Notes on designing a minibinder against a ferritin-like protein

The most distinctive residue of this target site is a tryptophan, the only one there. It lies among small and greasy side chains, with charged residues of both signs close by. A binder here has to suit both characters. The target is a ferritin-like protein (the sequence may be one domain of it), and the binder is a minibinder of 77 residues. Every structure and every effect on binding described here is computed by a structure prediction model that scores the interface; nothing is measured.

Target sequence: MLRPEGEAKTDSDNERLLAALEANWQAEMEGHYTYSALAKGETKSTAAERFTCLAAAEKHHAGLWAERILELGGQVPK
Starting binder sequence: MIDIKKMLKELLELLSEVSKLSEKEKKILAERFEKFAKNSKELLEAAKKSDEDIRIAVKIIKDFFNVYVKFNEELIQ

Co-folded model of the target and the binder:
Amino acid sequence: MLRPEGEAKTDSDNERLLAALEANWQAEMEGHYTYSALAKGETKSTAAERFTCLAAAEKHHAGLWAERILELGGQVPK
Amino acid sequence: MIDIKKMLKELLELLSEVSKLSEKEKKILAERFEKFAKNSKELLEAAKKSDEDIRIAVKIIKDFFNVYVKFNEELIQ
């Protein structure tokens, strides 16, 4: 009994997980661009700063999702 | 257990108290919160066979939630 049986994920399991990770990545990137645009449209520096910080947070989370996608053998759109 | 439905409810309740955003901006945030909830539920279901995948997902989901709670709270006053 040197190896457990049935430990490998199926191709379907991997495809579902990668699709879910990509959906999170895409939503974070869309948020990043949306909040960047809102920051540019603000006339007040404090409001612009708040949206700028939120855009940066979304991009950071997108990077974490992208890292996981690559670790699992997926591809990250540019 | 992480409770995505409760997180979404809390985010939307805080957003309803925000006074310093336009209706358009609030709609953008509400739609983002709904997508966060949908994508998080699917990710946790897809990751459920692996403790490592669950742990990584939960960490990032909680960070997202905390970032947006703080964002909403700063705009209530």

The tryptophan is the target's W65. In the starting design, binder residues L43 and I60 lie against it. Binder R32 and K35 face the target's acidic E28, E30 and E58, while binder L21, F71 and L75 cover the end around the target's F51 and R50. At the opposite end, binder K49 pairs with the target's D13. Most of these binder residues sit on helices 2 and 3. Each candidate below is built on the current lead and replaces it only if the calculation favors it.

1. The first candidate is L43->Q/E74->Y. On helix 2, L43 rests against the target's A20, L21 and W65; on helix 3, E74 only grazes R50. Predicted affinity falls far, and the lead stays. The model settles on no reliable pose, so the new contacts can't be read. One plausible factor is that glutamine puts a polar group where leucine met a greasy patch.

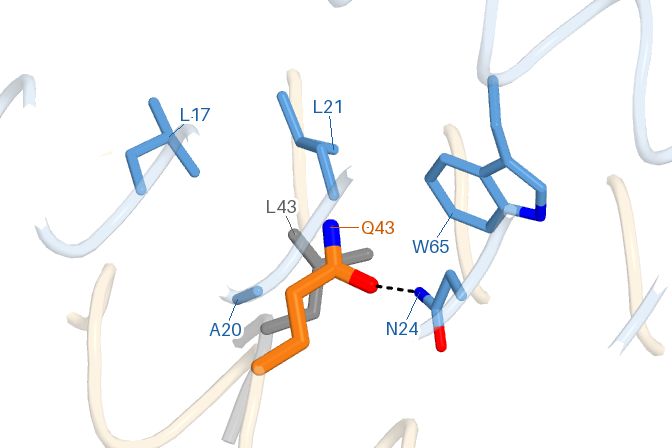
Close-up of L43->Q, old side chain gray, new one orange, with target residues L17, A20, L21, N24 and W65 in blue. Throughout, dashed lines are the polar contacts of just the one model drawn; only those that persist from model to model count as bonds in the text.

2. This candidate is E52->R/D63->E, both on helix 3. E52 brushes the target's R68, and D63 hydrogen-bonds to H61. Computed binding is about level, so the lead is kept. R52 now forms a salt bridge with the target's E71 but sits near the like-charged R68, while E63 touches H61 only lightly and loses the hydrogen bond. The gain and the loss of charge pairing may roughly cancel.

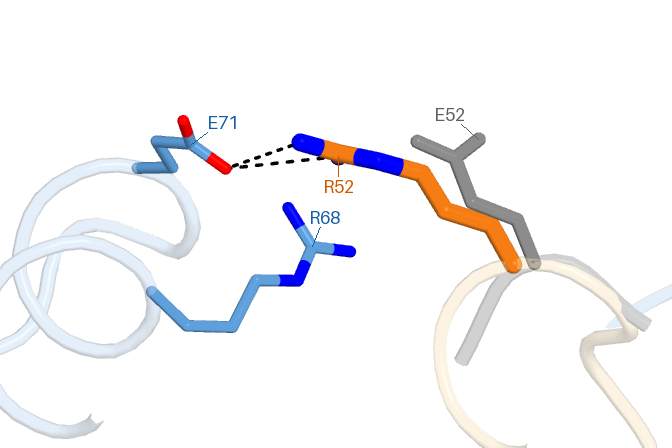
Close-up of E52->R with target residues R68 and E71.

3. Next comes R32->N/I56->T. R32, mid-helix 2, forms salt bridges with the target's E28 and E58 and lies against A27; I56, on helix 3, packs against R68. The pair is strongly disfavored by the calculation, and the lead is unchanged. N32 hydrogen-bonds to Y35 and E58, but T56 holds no lasting contact. Asparagine carries no charge to answer the glutamates, which probably contributes.

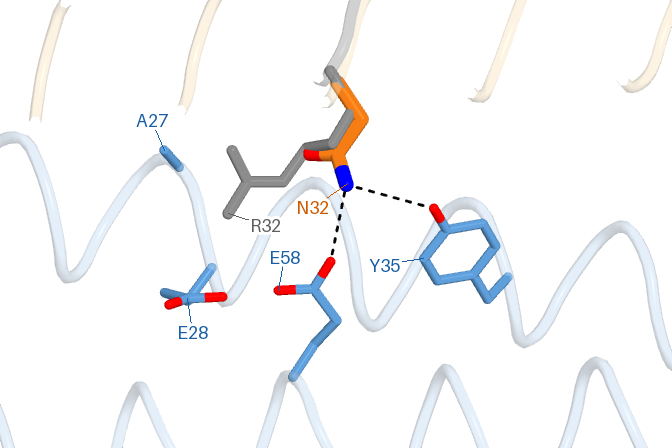
Close-up of R32->N with target residues A27, E28, Y35 and E58.

4. The candidate D63->N/F64->L changes neighbors on helix 3. D63 hydrogen-bonds to the target's H61, and F64 sits against E28 and H61. Computed binding goes down sharply; neither edit is carried forward. The predicted pose is too uncertain to show what replaces the old contacts. Asparagine gives up the negative charge of D63, which may matter, but the two edits can't be separated.

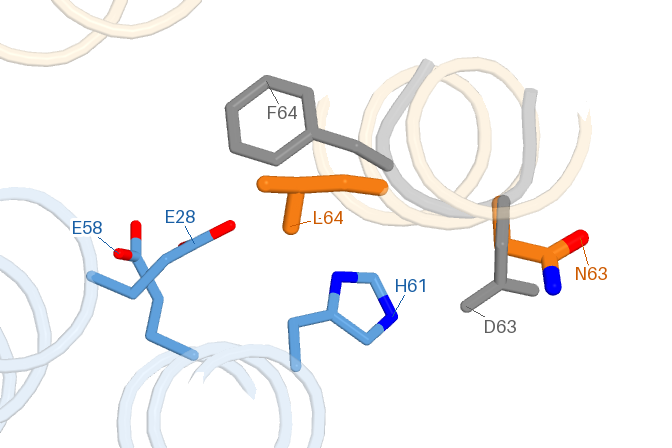
Close-up of F64->L and D63->N with target residues E28, E58 and H61.

5. Here the edits are E25->R/A46->M, at opposite ends of helix 2. E25 packs against the target's F51 yet lies near the like-charged E42; A46 nestles against R16 and L17. Predicted affinity drops by a large margin, leaving the lead in place. Again there is no trustworthy pose. R25 would remove the like charge near E42, so the cause may lie with methionine's greater bulk at 46, though nothing isolates it.

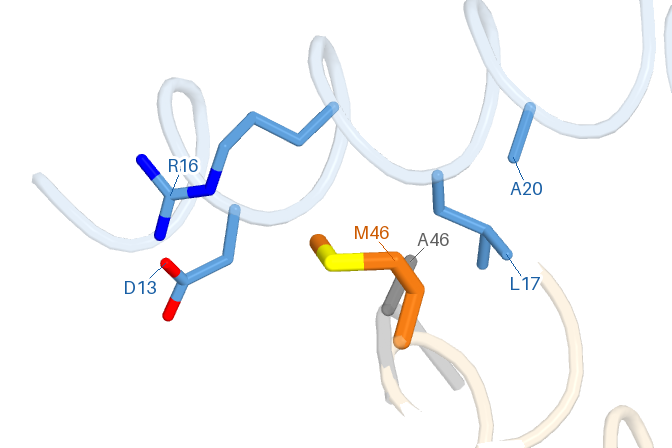
Close-up of A46->M with target residues D13, R16, L17 and A20.

6. The candidate L43->K/Y68->H returns to position 43. L43 covers the target's A20, L21 and W65; Y68, on helix 3, hydrogen-bonds to Y35 and E58 and packs against both and L54. The calculation disfavors it heavily, and the lead stands. K43 gains a salt bridge with E28 and still meets W65, but leaves A20 and L21. H68 keeps Y35 and L54 and loses E58. A charged group in place of a greasy one is a likely part of the cost.

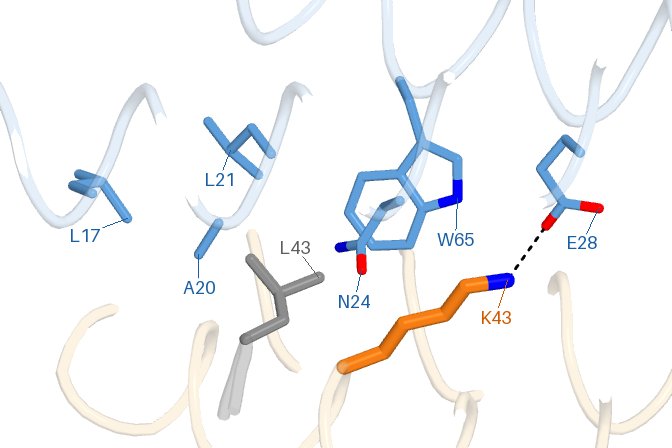
Close-up of L43->K with target residues L17, A20, L21, N24, E28 and W65.

7. K20->M/K49->F changes two loop residues. K20 lies near the target's R50, a like charge, while K49 forms a salt bridge with D13. Computed binding falls a long way, so both lysines remain. No dependable pose emerges. Phenylalanine can't replace the charge pairing with D13, which may outweigh any relief near R50.

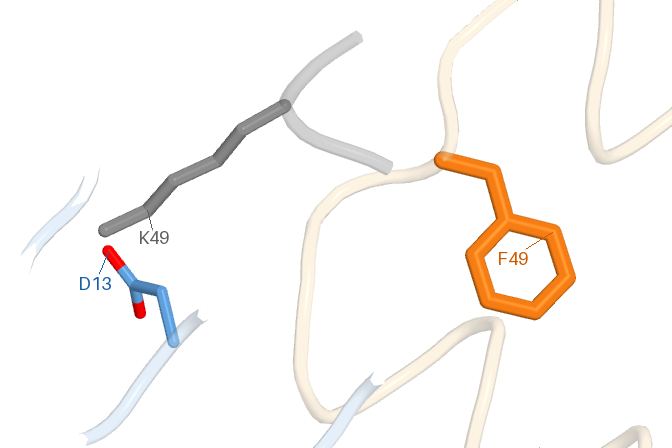
Close-up of K49->F, the variant laid onto the earlier design's pose, with target residue D13.

8. The next candidate is L43->F/S50->E. L43 has the greasy contacts already described, and S50, in a loop, just reaches the target's K9. Predicted affinity again falls far, and the lead is retained. The model offers no pose firm enough to interpret. Phenylalanine is greasy like leucine but larger, so size may be the difficulty.

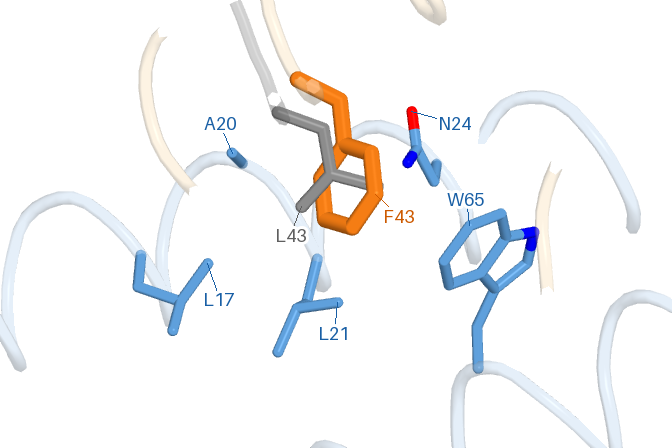
Close-up of L43->F with target residues L17, A20, L21, N24 and W65.

9. In R32->I/I60->T, R32 gives up its place beside the target's E28, E58 and A27, and I60, on helix 3, its place against L64 and W65. The result is strongly disfavored by the calculation; the lead does not change. I32 packs against Y35 and T60 still meets W65, but the binder's E42 also loses its salt bridge with R16. Isoleucine has no charge for the glutamates, a probable weakness.

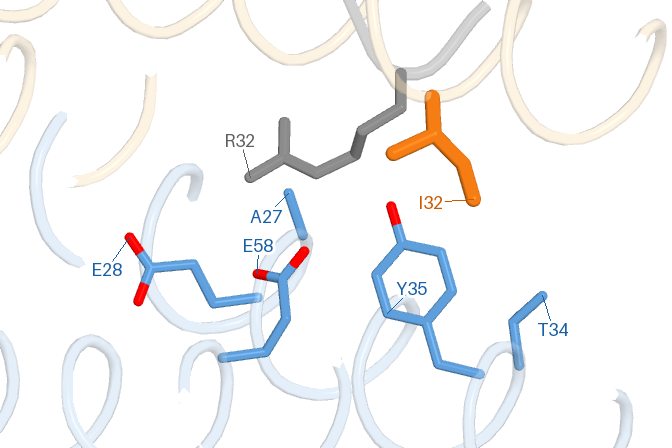
Close-up of R32->I with target residues A27, E28, T34, Y35 and E58.

10. R32->W/F71->W puts tryptophan at two positions. R32 pairs with the target's E28 and E58; F71, on helix 3, lies against R50, F51 and L54. Computed binding goes down steeply, and the lead is untouched. The new contacts are unknown for want of a reliable pose. Loss of the positive charge at 32 is one likely factor, and the added bulk at 71 may be another.

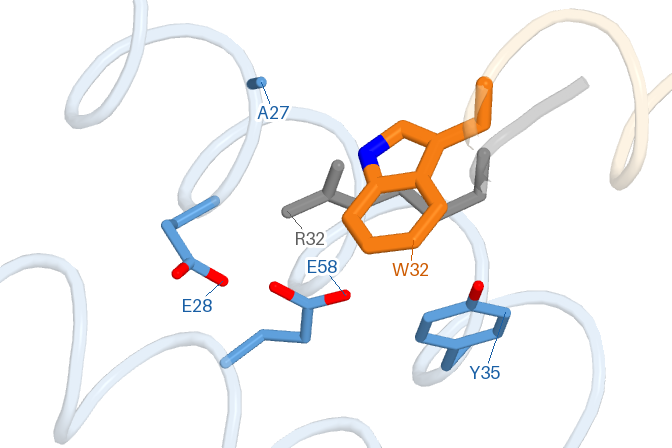
Close-up of R32->W, the variant laid onto the earlier design's pose, with target residues A27, E28, Y35 and E58.

11. The candidate K20->L/L29->V trims one side chain and removes a charge from another. K20 sits near the target's like-charged R50, and L29, on helix 2, packs against Y35. Predicted affinity rises, and both edits join the current lead. L20 lightly touches K44, T46 and A47, while V29 turns to F51. Binder R32 shifts its salt bridge to E30 and hydrogen-bonds to the backbone of A27. Removing the like charge near R50 may help, but the edits were not tested apart.

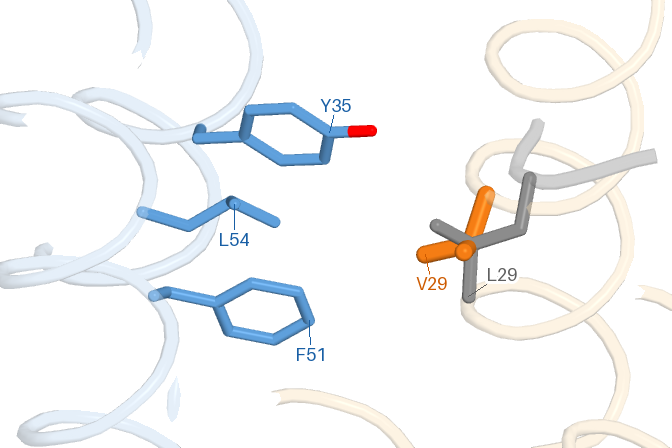
Close-up of L29->V with target residues Y35, F51 and L54.

12. On the new lead comes L43->F/L75->Q. L43 still covers A20, L21 and W65, and L75, near the end of helix 3, packs against the target's T46, A47 and R50. Computed binding drops far, so the lead holds. F43 keeps all of leucine's contacts and adds L17, whereas Q75 finds nothing steady. Glutamine's polarity may suit the spot at 75 poorly, though the larger residue at 43 may also cost something.

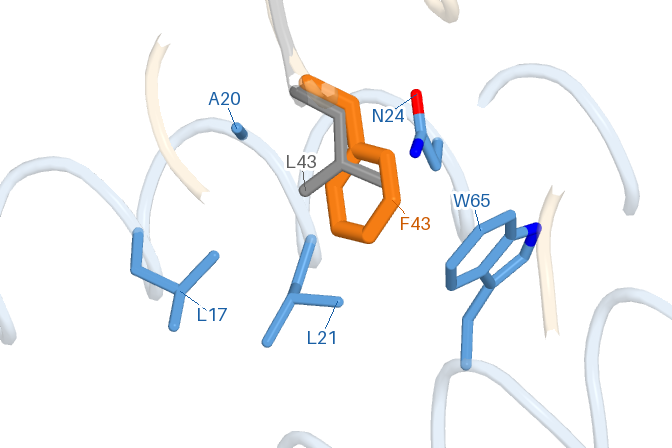
Close-up of L43->F with target residues L17, A20, L21, N24 and W65.

13. R32->Y/K49->H replaces two positive residues. R32 now forms a salt bridge with the target's E30, and K49 one with D13. The pair is disfavored by the calculation, plainly but not drastically, and the lead remains. Y32 packs against E30, G31, T34 and Y35, with hydrogen bonds to T34 and to the backbone of E30; H49 only skims D13 and its neighbors. Both salt bridges are gone, which the new contacts seem not to repay.

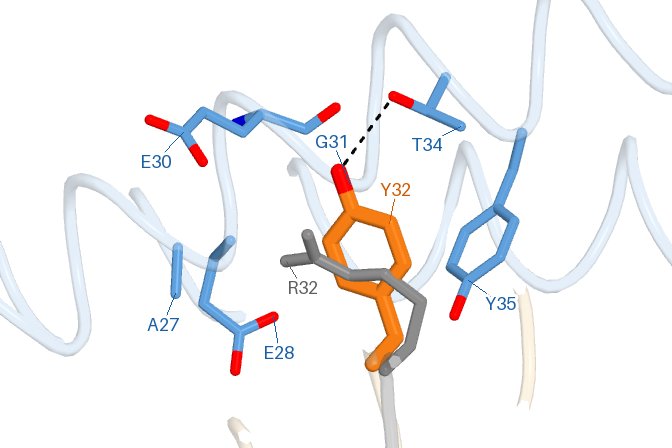
Close-up of R32->Y with target residues A27, E28, E30, G31, T34 and Y35.

14. S50->E/F71->E adds two acids. S50 barely reaches the target's K9, and F71 rests against R50, F51 and L54. Predicted affinity falls by a large amount; neither edit is kept. The whole binder shifts, and neither new glutamate holds a steady contact. A charged side chain is a poor substitute for phenylalanine beside F51 and L54, which may be why the old placement is lost.

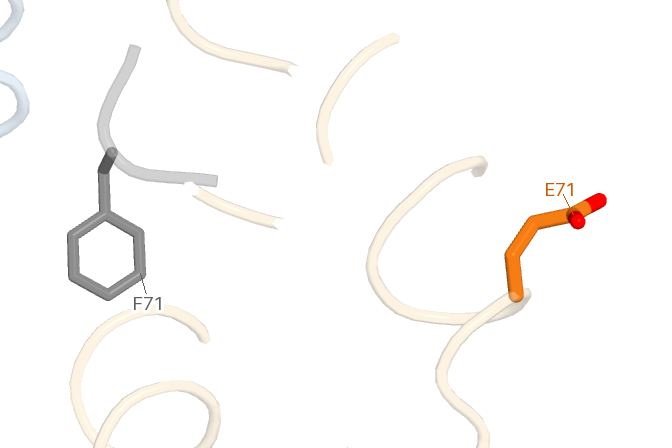
Close-up of F71->E, the old binder laid onto the new pose; no target residue is close enough to be drawn.

15. F64->A/E74->D shortens two residues of helix 3. F64 packs against the target's E28, E58 and H61, and E74 now forms a salt bridge with R50. Computed binding goes up, and both edits enter the lead. A64 merely grazes H61, D74 keeps the salt bridge, and binder Y68 leaves Y35 and packs against E58. The contacts do not clearly explain the gain, nor which edit brings it.

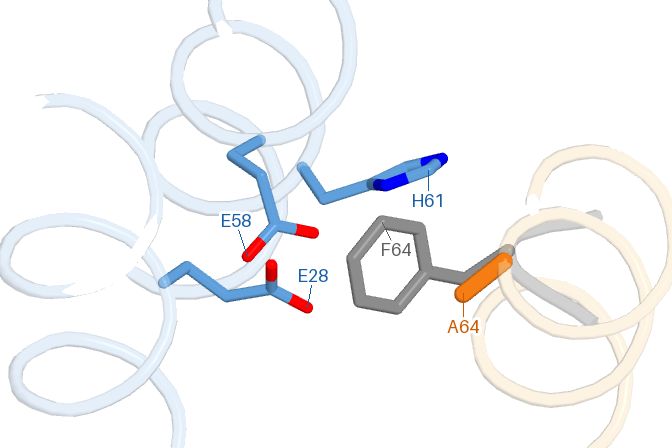
Close-up of F64->A with target residues E28, E58 and H61.

16. The candidate R32->A/D63->K is made on this newer lead. R32 forms its salt bridge with the target's E30 and packs against Y35; D63 hydrogen-bonds to H61. The calculation disfavors the change strongly, and the lead is preserved. A32 scarcely reaches Y35, and K63 makes only light contact with H61 and L64. Alanine is too short and uncharged to replace arginine, a likely part of the loss.

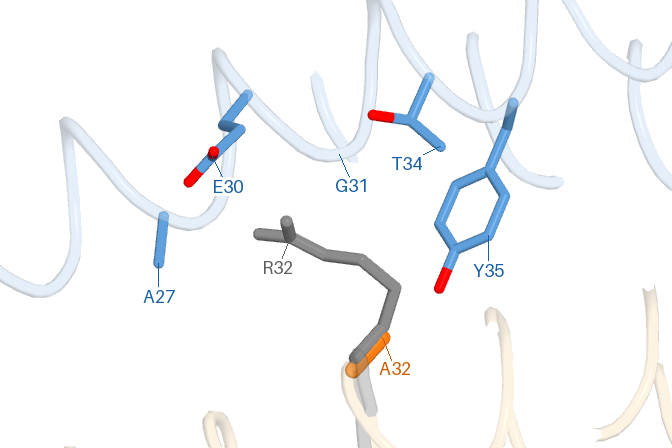
Close-up of R32->A with target residues A27, E30, G31, T34 and Y35.

17. R32->Y/I56->E pairs a tyrosine at 32 with an acid at 56. R32 holds E30 as before, and I56 packs against the target's R68. Predicted affinity falls far, and the lead is not replaced. The pose can't be trusted, so any pairing of E56 with R68 is unconfirmed. Loss of the charge at 32 may again contribute.

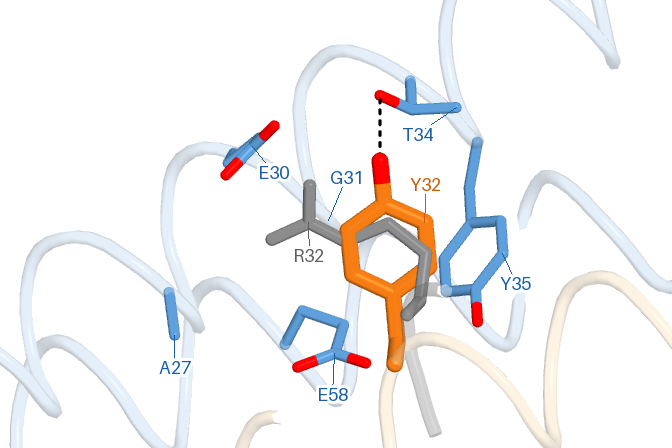
Close-up of R32->Y with target residues A27, E30, G31, T34, Y35 and E58.

18. A57->V/L75->R alters helix 3 once more. A57 just touches the target's W65, and L75 packs against T46, A47 and R50. Computed binding declines sharply, so neither edit is adopted. V57 touches W65 no more firmly, R75 has only slight contact with R50, and binder R32 loses its salt bridge with E30. Bringing a positive charge toward R50 is a plausible cause.

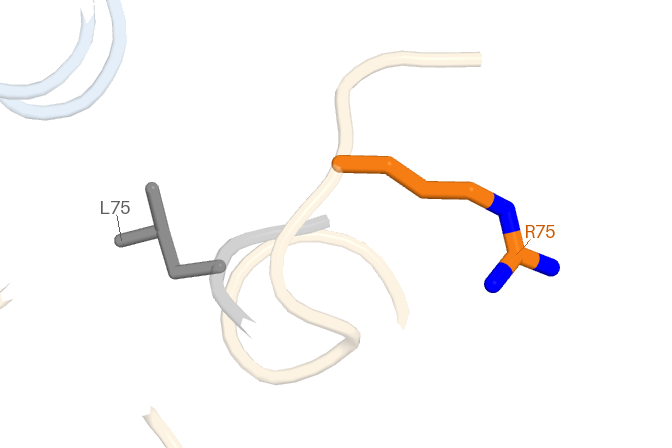
Close-up of L75->R, the old binder laid onto the new pose; no target residue is close enough to be drawn.

The overall best is therefore the lead from candidate 15, carrying K20->L/L29->V/F64->A/E74->D. The calculation favors it by a large margin over the starting design, with a confidently predicted interface.

Final binder sequence: MIDIKKMLKELLELLSEVSLLSEKEKKIVAERFEKFAKNSKELLEAAKKSDEDIRIAVKIIKDAFNVYVKFNEDLIQ

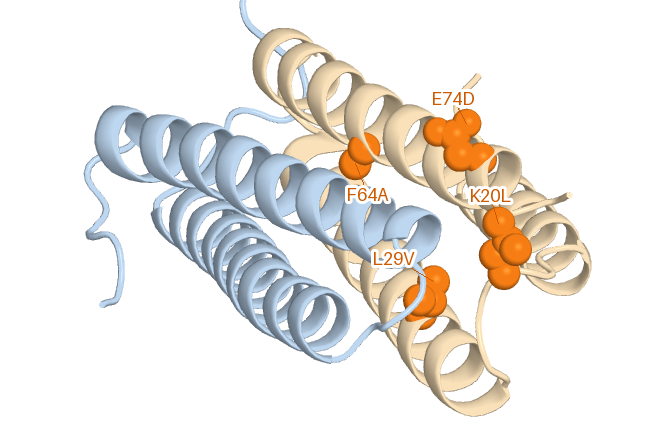
The whole final complex, target pale blue and binder pale orange, with the side chains that differ from the start as orange spheres.

What this target wants from a binder

The predictions favor a greasy, medium-sized residue against the target's A20, L21 and W65. Leucine at binder 43 serves there, while glutamine, lysine and phenylalanine all fell far, each alongside another edit. Beside E28, E30 and E58 they favor a positive residue at 32: asparagine, isoleucine, tryptophan, tyrosine and alanine all lost ground, again in pairs. Lysine at 49 suits D13 for the same reason of charge, and both replacements tried there came with losses.

Around R50, F51 and L54, the predictions favor phenylalanine at 71 and leucine at 75, with an acid at 74 to pair with R50. Leucine at 20 belongs to a favored pair, although methionine there sat in a failed one. Near H61, an acid at 63 looks safest: glutamate held level, while asparagine and lysine came with large falls. Position 64 tolerates alanine, so a large side chain is not needed there.

What to avoid, then, is polar or charged groups in the greasy patches, positive charge beside R50, and giving up the salt bridges to the target's acids. Because every candidate carried two edits, these lessons are patterns across pairs, not proven effects of single residues.